Shaping a nanobody interface against a plant DUF4228 protein

The target was a DUF4228 domain-containing protein from flowering plants (Mesangiospermae), possibly just one domain of it: MGGCISSRSSSTFNNIRVVHLNGYVEDFDYPFSVSQVTCNPNKYFLCTPAQLLSTCSMPLRADTQLQPGQVYFMLPYSTLQADVSQLDLVALARKLTAIAKTSRCKANFWLH

The starting binder was a nanobody of 119 residues: QVQLQESGGGLVQSGGSLRLSCAASRNIDDMLRMGWYRQAPGNQRELVASIGYLGDIDYVDSVKGRFTISRDIAENTVYLQMNSLNPEDTAVYYCKGTDIVGGSLVSYWGKGTQVTVSS

Backbone model:
Amino acid sequence: MGGCISSRSSSTFNNIRVVHLNGYVEDFDYPFSVSQVTCNPNKYFLCTPAQLLSTCSMPLRADTQLQPGQVYFMLPYSTLQADVSQLDLVALARKLTAIAKTSRCKANFWLH
Amino acid sequence: QVQLQESGGGLVQSGGSLRLSCAASRNIDDMLRMGWYRQAPGNQRELVASIGYLGDIDYVDSVKGRFTISRDIAENTVYLQMNSLNPEDTAVYYCKGTDIVGGSLVSYWGKGTQVTVSS
């Protein structure tokens, strides 16, 4: 429970959006750090879509401050296994980005 | 636990054609990516062609214009049409699928099918 913060909705603040590998989406209305939103940092890491597409500098450091309006991916470390190709990671990034964009439309699913 | 089974390999003369099939044991319409790899004796396994769930396709340069990847969602099958074959295409061809299962990224491989191109 410690270090895990439930997502909240706010109409007056650009949200930080975290997309999980299973498609679950969390929104945060405060600029929390990576460590504050990462429930199980031994099993999961956070990165940006750009980092995943370029395969550079993953994962984000625990003290990194998340940026409002930015999408982040919460991924298990198994994502970095050698059997996972760059094409697989590009396809994954596209799928998770599409989920993030769909979930931003009025948030009708979350309230109803 | 997806099972992938390749078929359609064999011996063919240079300039000939073959069509490989990869039958999956379940629905492939939401599979993250499927593709064909090949391995010649003494070489590393290399990408030949792949297709993503949005229909985006990638080919290795040496097969562009000669090979075509496609899929039939109704039959849960991915195909590789190979035209203008040459002896350098001789290899074992493997089907690969990559998907998200239980919050993890998982890869599946078939057993492979031999393609031999005689000069």

The site centered on a helical stretch of the target bearing Leu87, Asp88, Ala91, Leu92, Arg94 and Lys95. Nearby lay Leu21, Tyr44 and a segment running from Pro76 to Ser85. Residues are numbered sequentially along each chain, without an antibody numbering scheme. All structures and binding effects came from computation rather than experiment. Each trial made one or more swaps in the best binder so far, called the parent.

The first trial changed Leu32 to Tyr, Asp58 to Glu and Ser104 to Pro, and predicted affinity fell sharply. In the parent, Leu32 of CDR1 had nestled against the target's Ala91, Leu92 and Lys95, Asp58 of CDR2 lay against Leu87, and Ser104 of CDR3 only grazed the surface. The variant had no reliable placement. A bulky ring or a stiffened loop might have been responsible, but neither was tested alone.

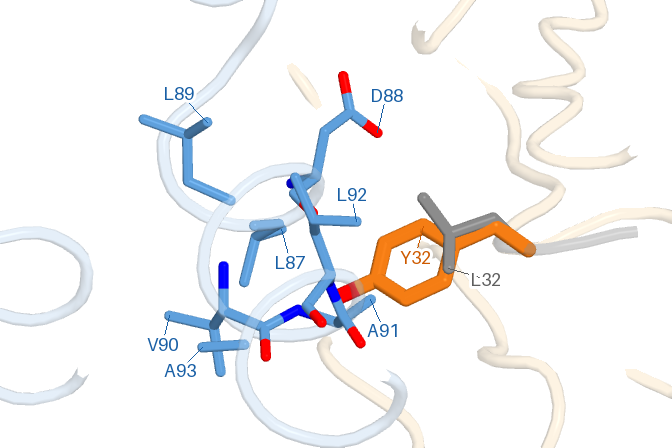
Leu32 to Tyr, overlaid on the parent's pose near target Asp88, Ala91 and Leu92, with the old side chain gray, the new one orange and the target blue. These views use one predicted model apiece and draw its polar contacts as dashes; the text follows the consensus of the predictions, so the two can differ.

Trial 2 swapped Leu32 to Ile, Asp56 to Phe and Leu105 to Asn. The predicted effect was strongly negative, and the binder's position became uncertain. Phenylalanine could not keep the salt bridge from Asp56 in CDR2 to the target's Arg94, while polar asparagine was probably a poor substitute for the CDR3 leucine resting on target Val84.

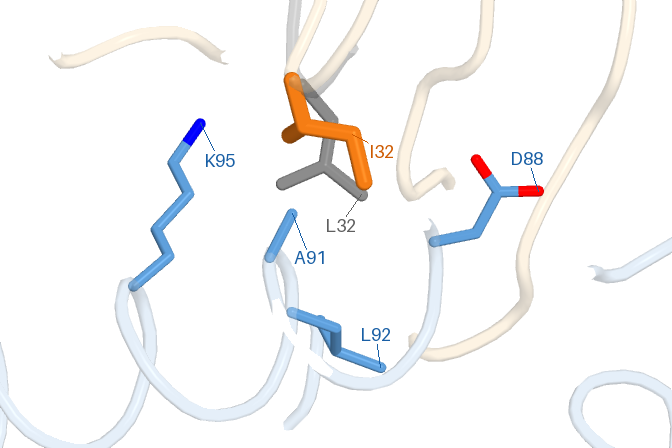
Leu32 to Ile, overlaid on the parent's pose beside target Ala91, Leu92 and Lys95.

Changing Gly103 to Phe in trial 3 left predicted affinity about level. This CDR3 glycine had skimmed the target's Leu21, Asn22 and Pro76, whereas the ring settled against Asn22 and Tyr44. There was apparently room for bulk but little reward, and the starting design remained the parent.

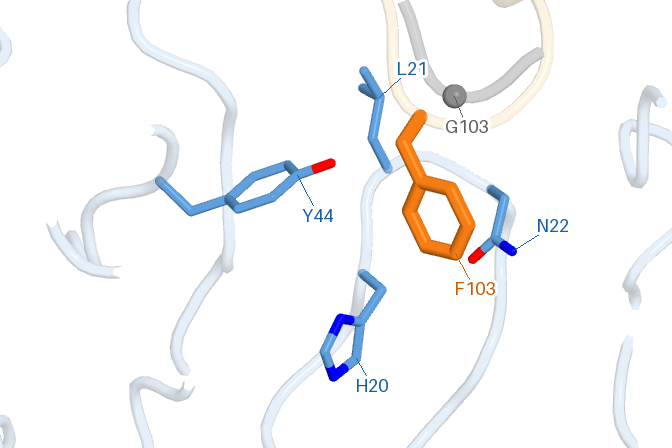
Gly103 to Phe beside target Leu21, Asn22 and Tyr44.

With Asp56 to Glu and Ile100 to Tyr, the binder of trial 4 was far less likely to bind, by the model, and had no dependable pose. Glutamate preserved the charge facing the target's Arg94, though with a longer reach. Ile100 of CDR3 had fitted against target Leu21 and Leu92, where tyrosine may have been too large.

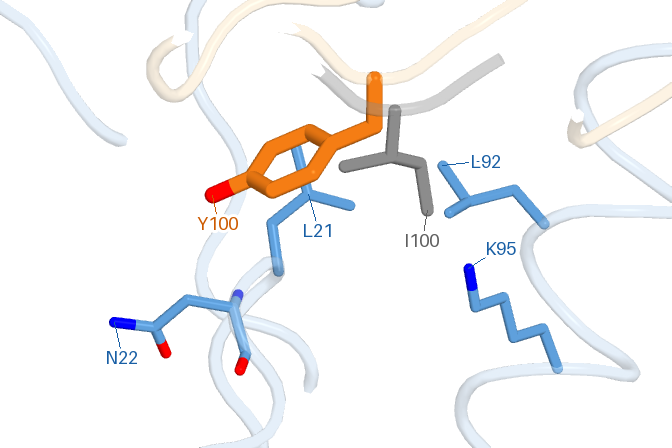
Ile100 to Tyr near target Leu21, Leu92 and Lys95.

Trial 5 changed Asp30 to Glu and Ser104 to Glu, and the modelled interface improved. Position 30 in CDR1 only brushed the target's Lys95 with either side chain. Glu104, however, reached farther than serine, lying against target Pro76 and hydrogen bonding to Ser78. That made it the likelier contributor, although it was not isolated. Both swaps entered the parent.

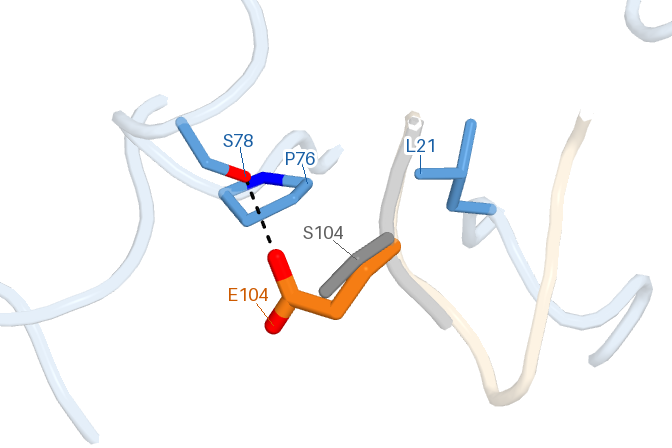
Ser104 to Glu with target Leu21, Pro76 and Ser78.

In trial 6, Tyr53 to Leu and Leu105 to Tyr were together predicted to destabilize the complex. Position 53 in CDR2 moved from the target's Lys95 to Ala91. Tyr105 gave up target Val84 but met Leu21, Pro76 and Ser78 and hydrogen bonded to Thr79. Elsewhere, the binder's Arg33 gained a salt bridge to Asp88, while Asp56 lost its bridge to Arg94. The new contacts seemingly did not repay those displaced, and the parent was kept.

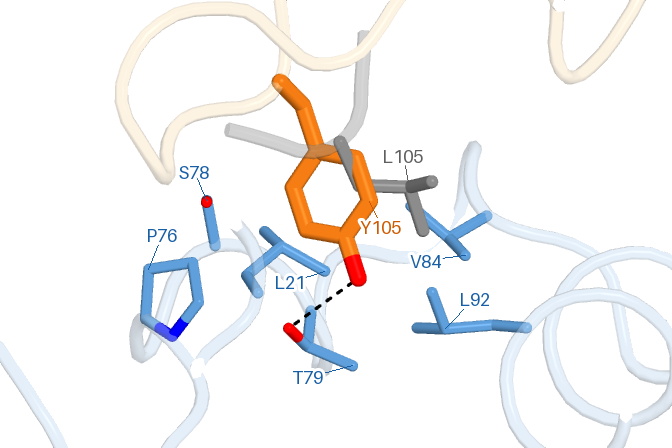
Leu105 to Tyr among target Pro76, Ser78, Thr79 and Val84.

Trial 7 introduced Leu32 to Asp and Ser107 to Glu. Predicted affinity dropped steeply, and no trustworthy pose emerged. Aspartate put a charge where leucine had covered the target's nonpolar Ala91 and Leu92. Ser107 of CDR3 had sat just within reach of target Asp83, which could repel a glutamate. Either mismatch might explain the loss.

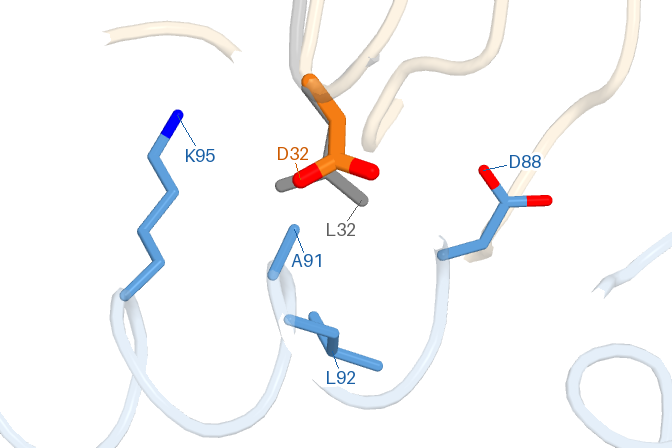
Leu32 to Asp, overlaid on the parent's pose near target Asp88, Ala91 and Leu92.

For Thr98 to Gly and Ile100 to Thr in trial 8, the modelled interface deteriorated severely, leaving the placement unresolved. Thr98 of CDR3 had both touched and hydrogen bonded to the target's Asp88, and Ile100 had covered Leu21 and Leu92. Trimming both side chains probably removed too much packing, and glycine may also have loosened the loop.

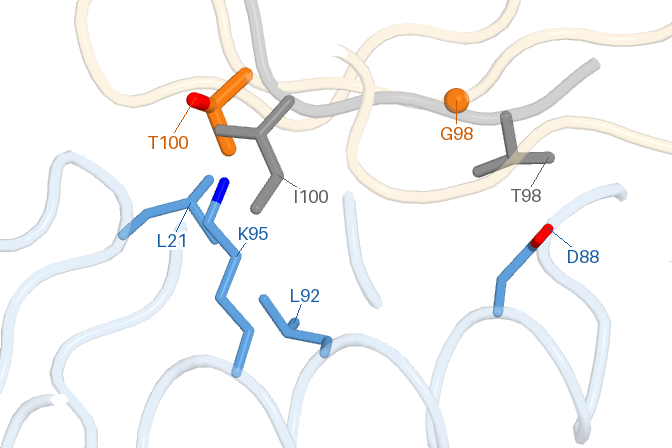
Thr98 to Gly and Ile100 to Thr opposite target Leu21, Asp88 and Leu92.

Trial 9 combined Glu30 to Gly, Asp58 to Thr and Thr98 to Val, with an essentially neutral predicted effect. The backbone of Gly30 hydrogen bonded to the target's Lys95, and Thr58 kept the contact with Leu87. Valine, shaped like threonine but lacking its hydroxyl, stayed against target Asp88 without the hydrogen bond. That bond therefore looked expendable, or its loss was offset. None of these swaps was retained.

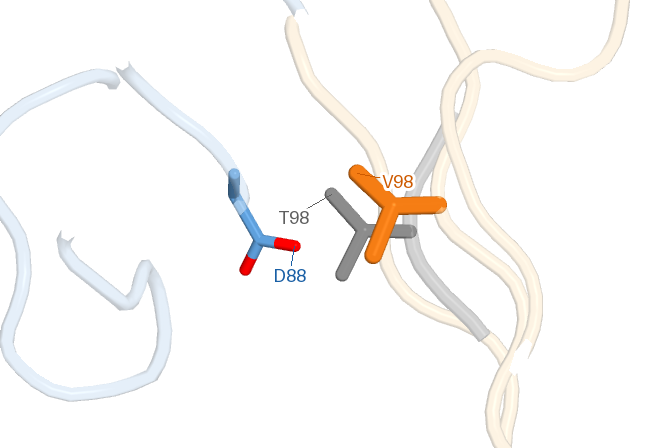
Thr98 to Val beside target Asp88.

Trial 10 changed Ser50 to Asp, Glu104 to Ile and Leu105 to Ile, which was predicted to destabilize the complex greatly. No credible pose remained. Asp50 in CDR2 brought a charge near the target's hydrophobic Leu87, and Ile104 could not supply the hydrogen bond to Ser78. The different branching of Ile105 may also have fitted poorly against target Thr79 and Val84.

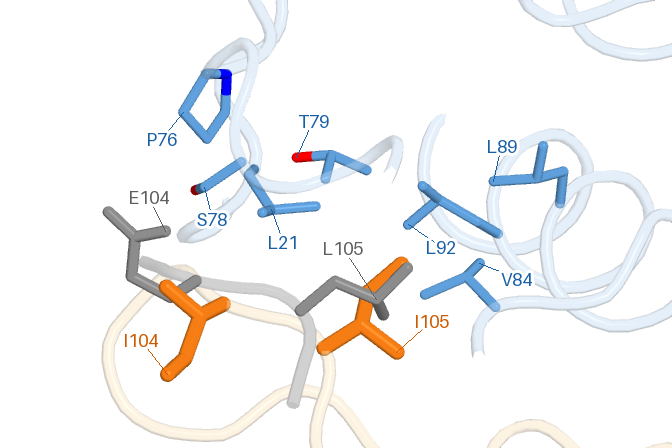
Glu104 to Ile and Leu105 to Ile near target Pro76, Ser78, Thr79 and Val84.

Predicted affinity rose in trial 11, with Arg33 to Thr and Asp56 to Ile. The long CDR1 arginine had lain across the target's Leu87 and Ala91, whereas the compact threonine hydrogen bonded to Asp88. Ile56 replaced the salt bridge to target Arg94 with packing, for which arginine's long stem is suitable. The binder's Tyr53 also gained contact with Ala91 and Arg94, and framework Leu47 with Leu87, although Ile100 left Leu92. The pair was carried forward, with the credit undivided.

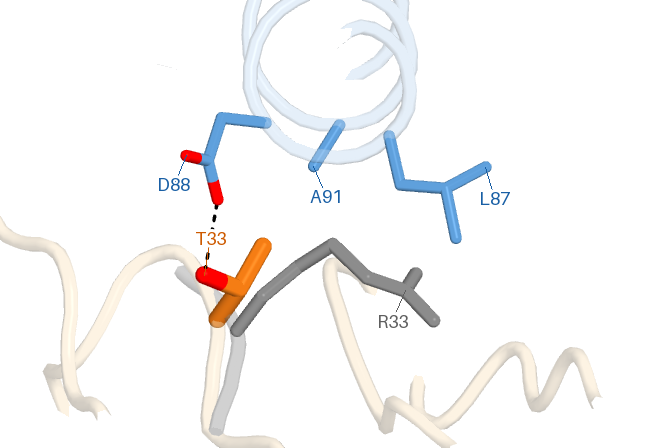
Arg33 to Thr beside target Leu87, Asp88 and Ala91.

Trial 12 made the single swap Leu54 to Asp, and its predicted effect was positive. This CDR2 leucine had no consistent partner, but aspartate formed a salt bridge with the target's Arg94, restoring a charge pair from a new position. The binder's Tyr53 released target Ala91, Arg94 and Ala98 and hydrogen bonded to the Lys95 backbone. Binder Ser50 also met Leu87, and framework Trp109 settled against Asp83. The new bridge plausibly drove the gain, and this variant became the parent.

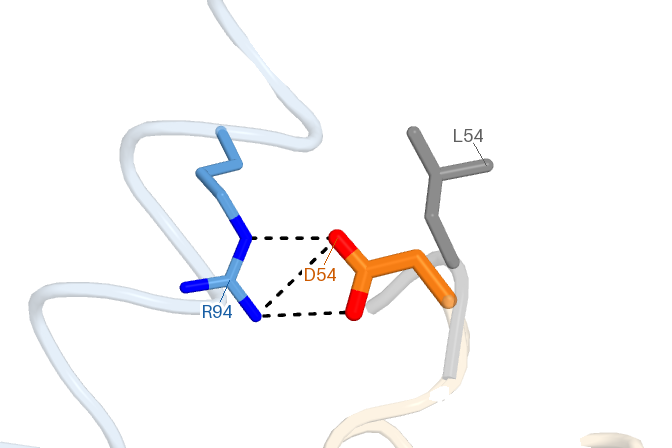
Leu54 to Asp with target Arg94.

Glu30 to Asp and Tyr53 to Phe, in trial 13, made no appreciable difference to predicted affinity. Asp30 scarcely reached the target's Lys95. Phe53 lost the hydrogen bond to that residue's backbone but lay against both Arg94 and Lys95, while the binder's Ser50 and Trp109 lost their recent packing. The ring seemed to matter more than its hydroxyl. The parent stayed unchanged.

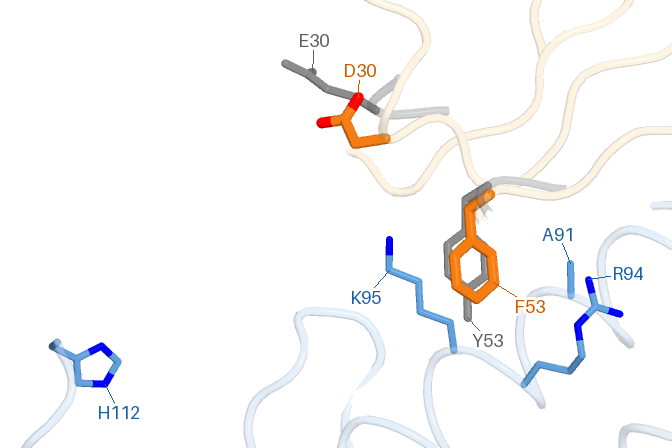
Tyr53 to Phe and Glu30 to Asp near target Ala91, Arg94 and Lys95.

Trial 14 brought together Glu30 to Gly, Thr98 to Val and Ser107 to Ala, and the binder became more likely to bind, by the model. Position 30 had no lasting contact before or after. Val98 again kept only the packing on the target's Asp88, and Ala107 rested against Asp83 more fully than serine had. The backbone of binder Leu105 gained hydrogen bonds to Ser78 and Gln81, suggesting a better seated CDR3, although Glu104 left Pro76 and Ser50 left Leu87. Trial 9 had shared two of these swaps, but its parent and third swap differed, so Ala107 could not be given sole credit. All three were adopted.

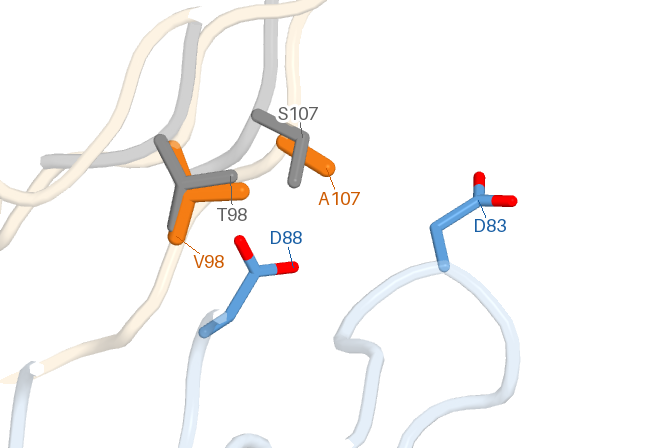
Thr98 to Val and Ser107 to Ala beside target Asp88 and Asp83.

In trial 15, Gly52 to Ala left the modelled interface about as good as before. This CDR2 position had grazed the target's Arg94, and with a methyl group it also grazed Ala91. The binder's Glu104 regained Pro76, but these small adjustments brought no clear benefit, and glycine was kept.

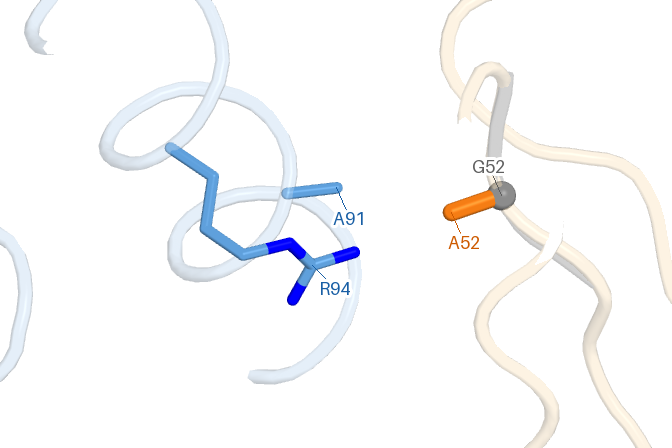
Gly52 to Ala near target Ala91 and Arg94.

Trial 16 tested Leu32 to Ile with Gly103 to Val, and predicted affinity held steady. Isoleucine covered the target's Ala91 and Leu92 as leucine had, and Val103 reached Tyr44. The binder's Gly30 and Tyr53 picked up contacts with Lys95 and Arg94 respectively, while Ile100 lost Lys95. Tolerance of Ile32 here hinted that the other swaps caused the loss in trial 2, though the parents differed. Neither swap was taken up.

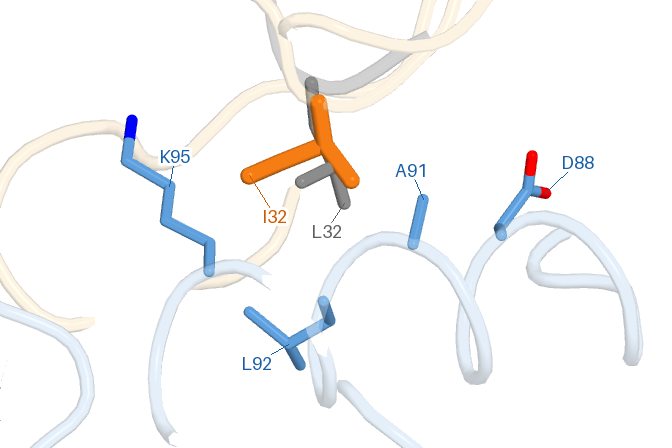
Leu32 to Ile among target Asp88, Ala91, Leu92 and Lys95.

The best design overall came from trial 14 and carried Gly30, Thr33, Asp54, Ile56, Val98, Glu104 and Ala107. It had a confidently modelled interface and much higher predicted affinity than the start: QVQLQESGGGLVQSGGSLRLSCAASRNIDGMLTMGWYRQAPGNQRELVASIGYDGIIDYVDSVKGRFTISRDIAENTVYLQMNSLNPEDTAVYYCKGVDIVGGELVAYWGKGTQVTVSS

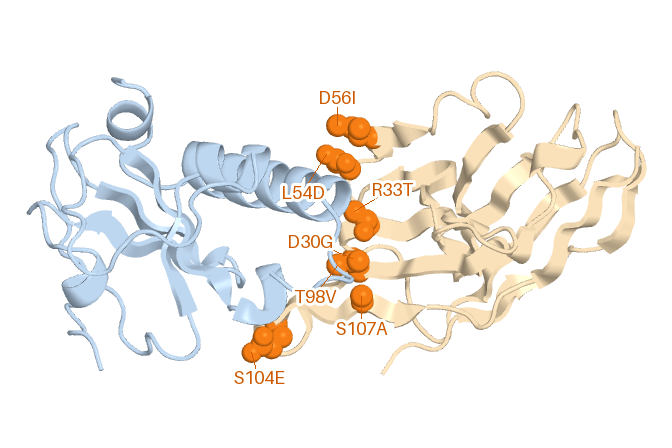
The whole final complex, with the target pale blue, the binder pale orange and side chains that differ from the start shown as orange spheres.

Against this target, the predictions favor nonpolar packing supported by well-placed polar partners. On the helix, target Ala91 and Leu92 suit leucine or isoleucine at binder position 32, while Leu87 is covered by Leu47 and Asp58. Target Arg94 suits an acid at 54, the only swap that helped when tested alone, with Ile56 alongside. Target Lys95 suits an aromatic ring at 53. Target Asp88 is served by a hydrogen bond from Thr33, a small branched side chain at 98 and a salt bridge from Lys96, which also bonds to the Asp83 backbone and was never varied.

Beside the helix, the models favor Ile100 against target Leu21, Glu104 against Ser78, Leu105 against Thr79 and Val84, and Ala107 and Trp109 against Asp83. Binder positions 30, 52 and 103 appear tolerant of the changes tried. The predictions argue against acids at 32, 50 or 107, a bulky ring at 32, resizing Ile100, stripping the side chain from 98, and replacing Glu104 or Leu105. Each of those cautions rests on combined swaps, so it marks a risk rather than an established cause.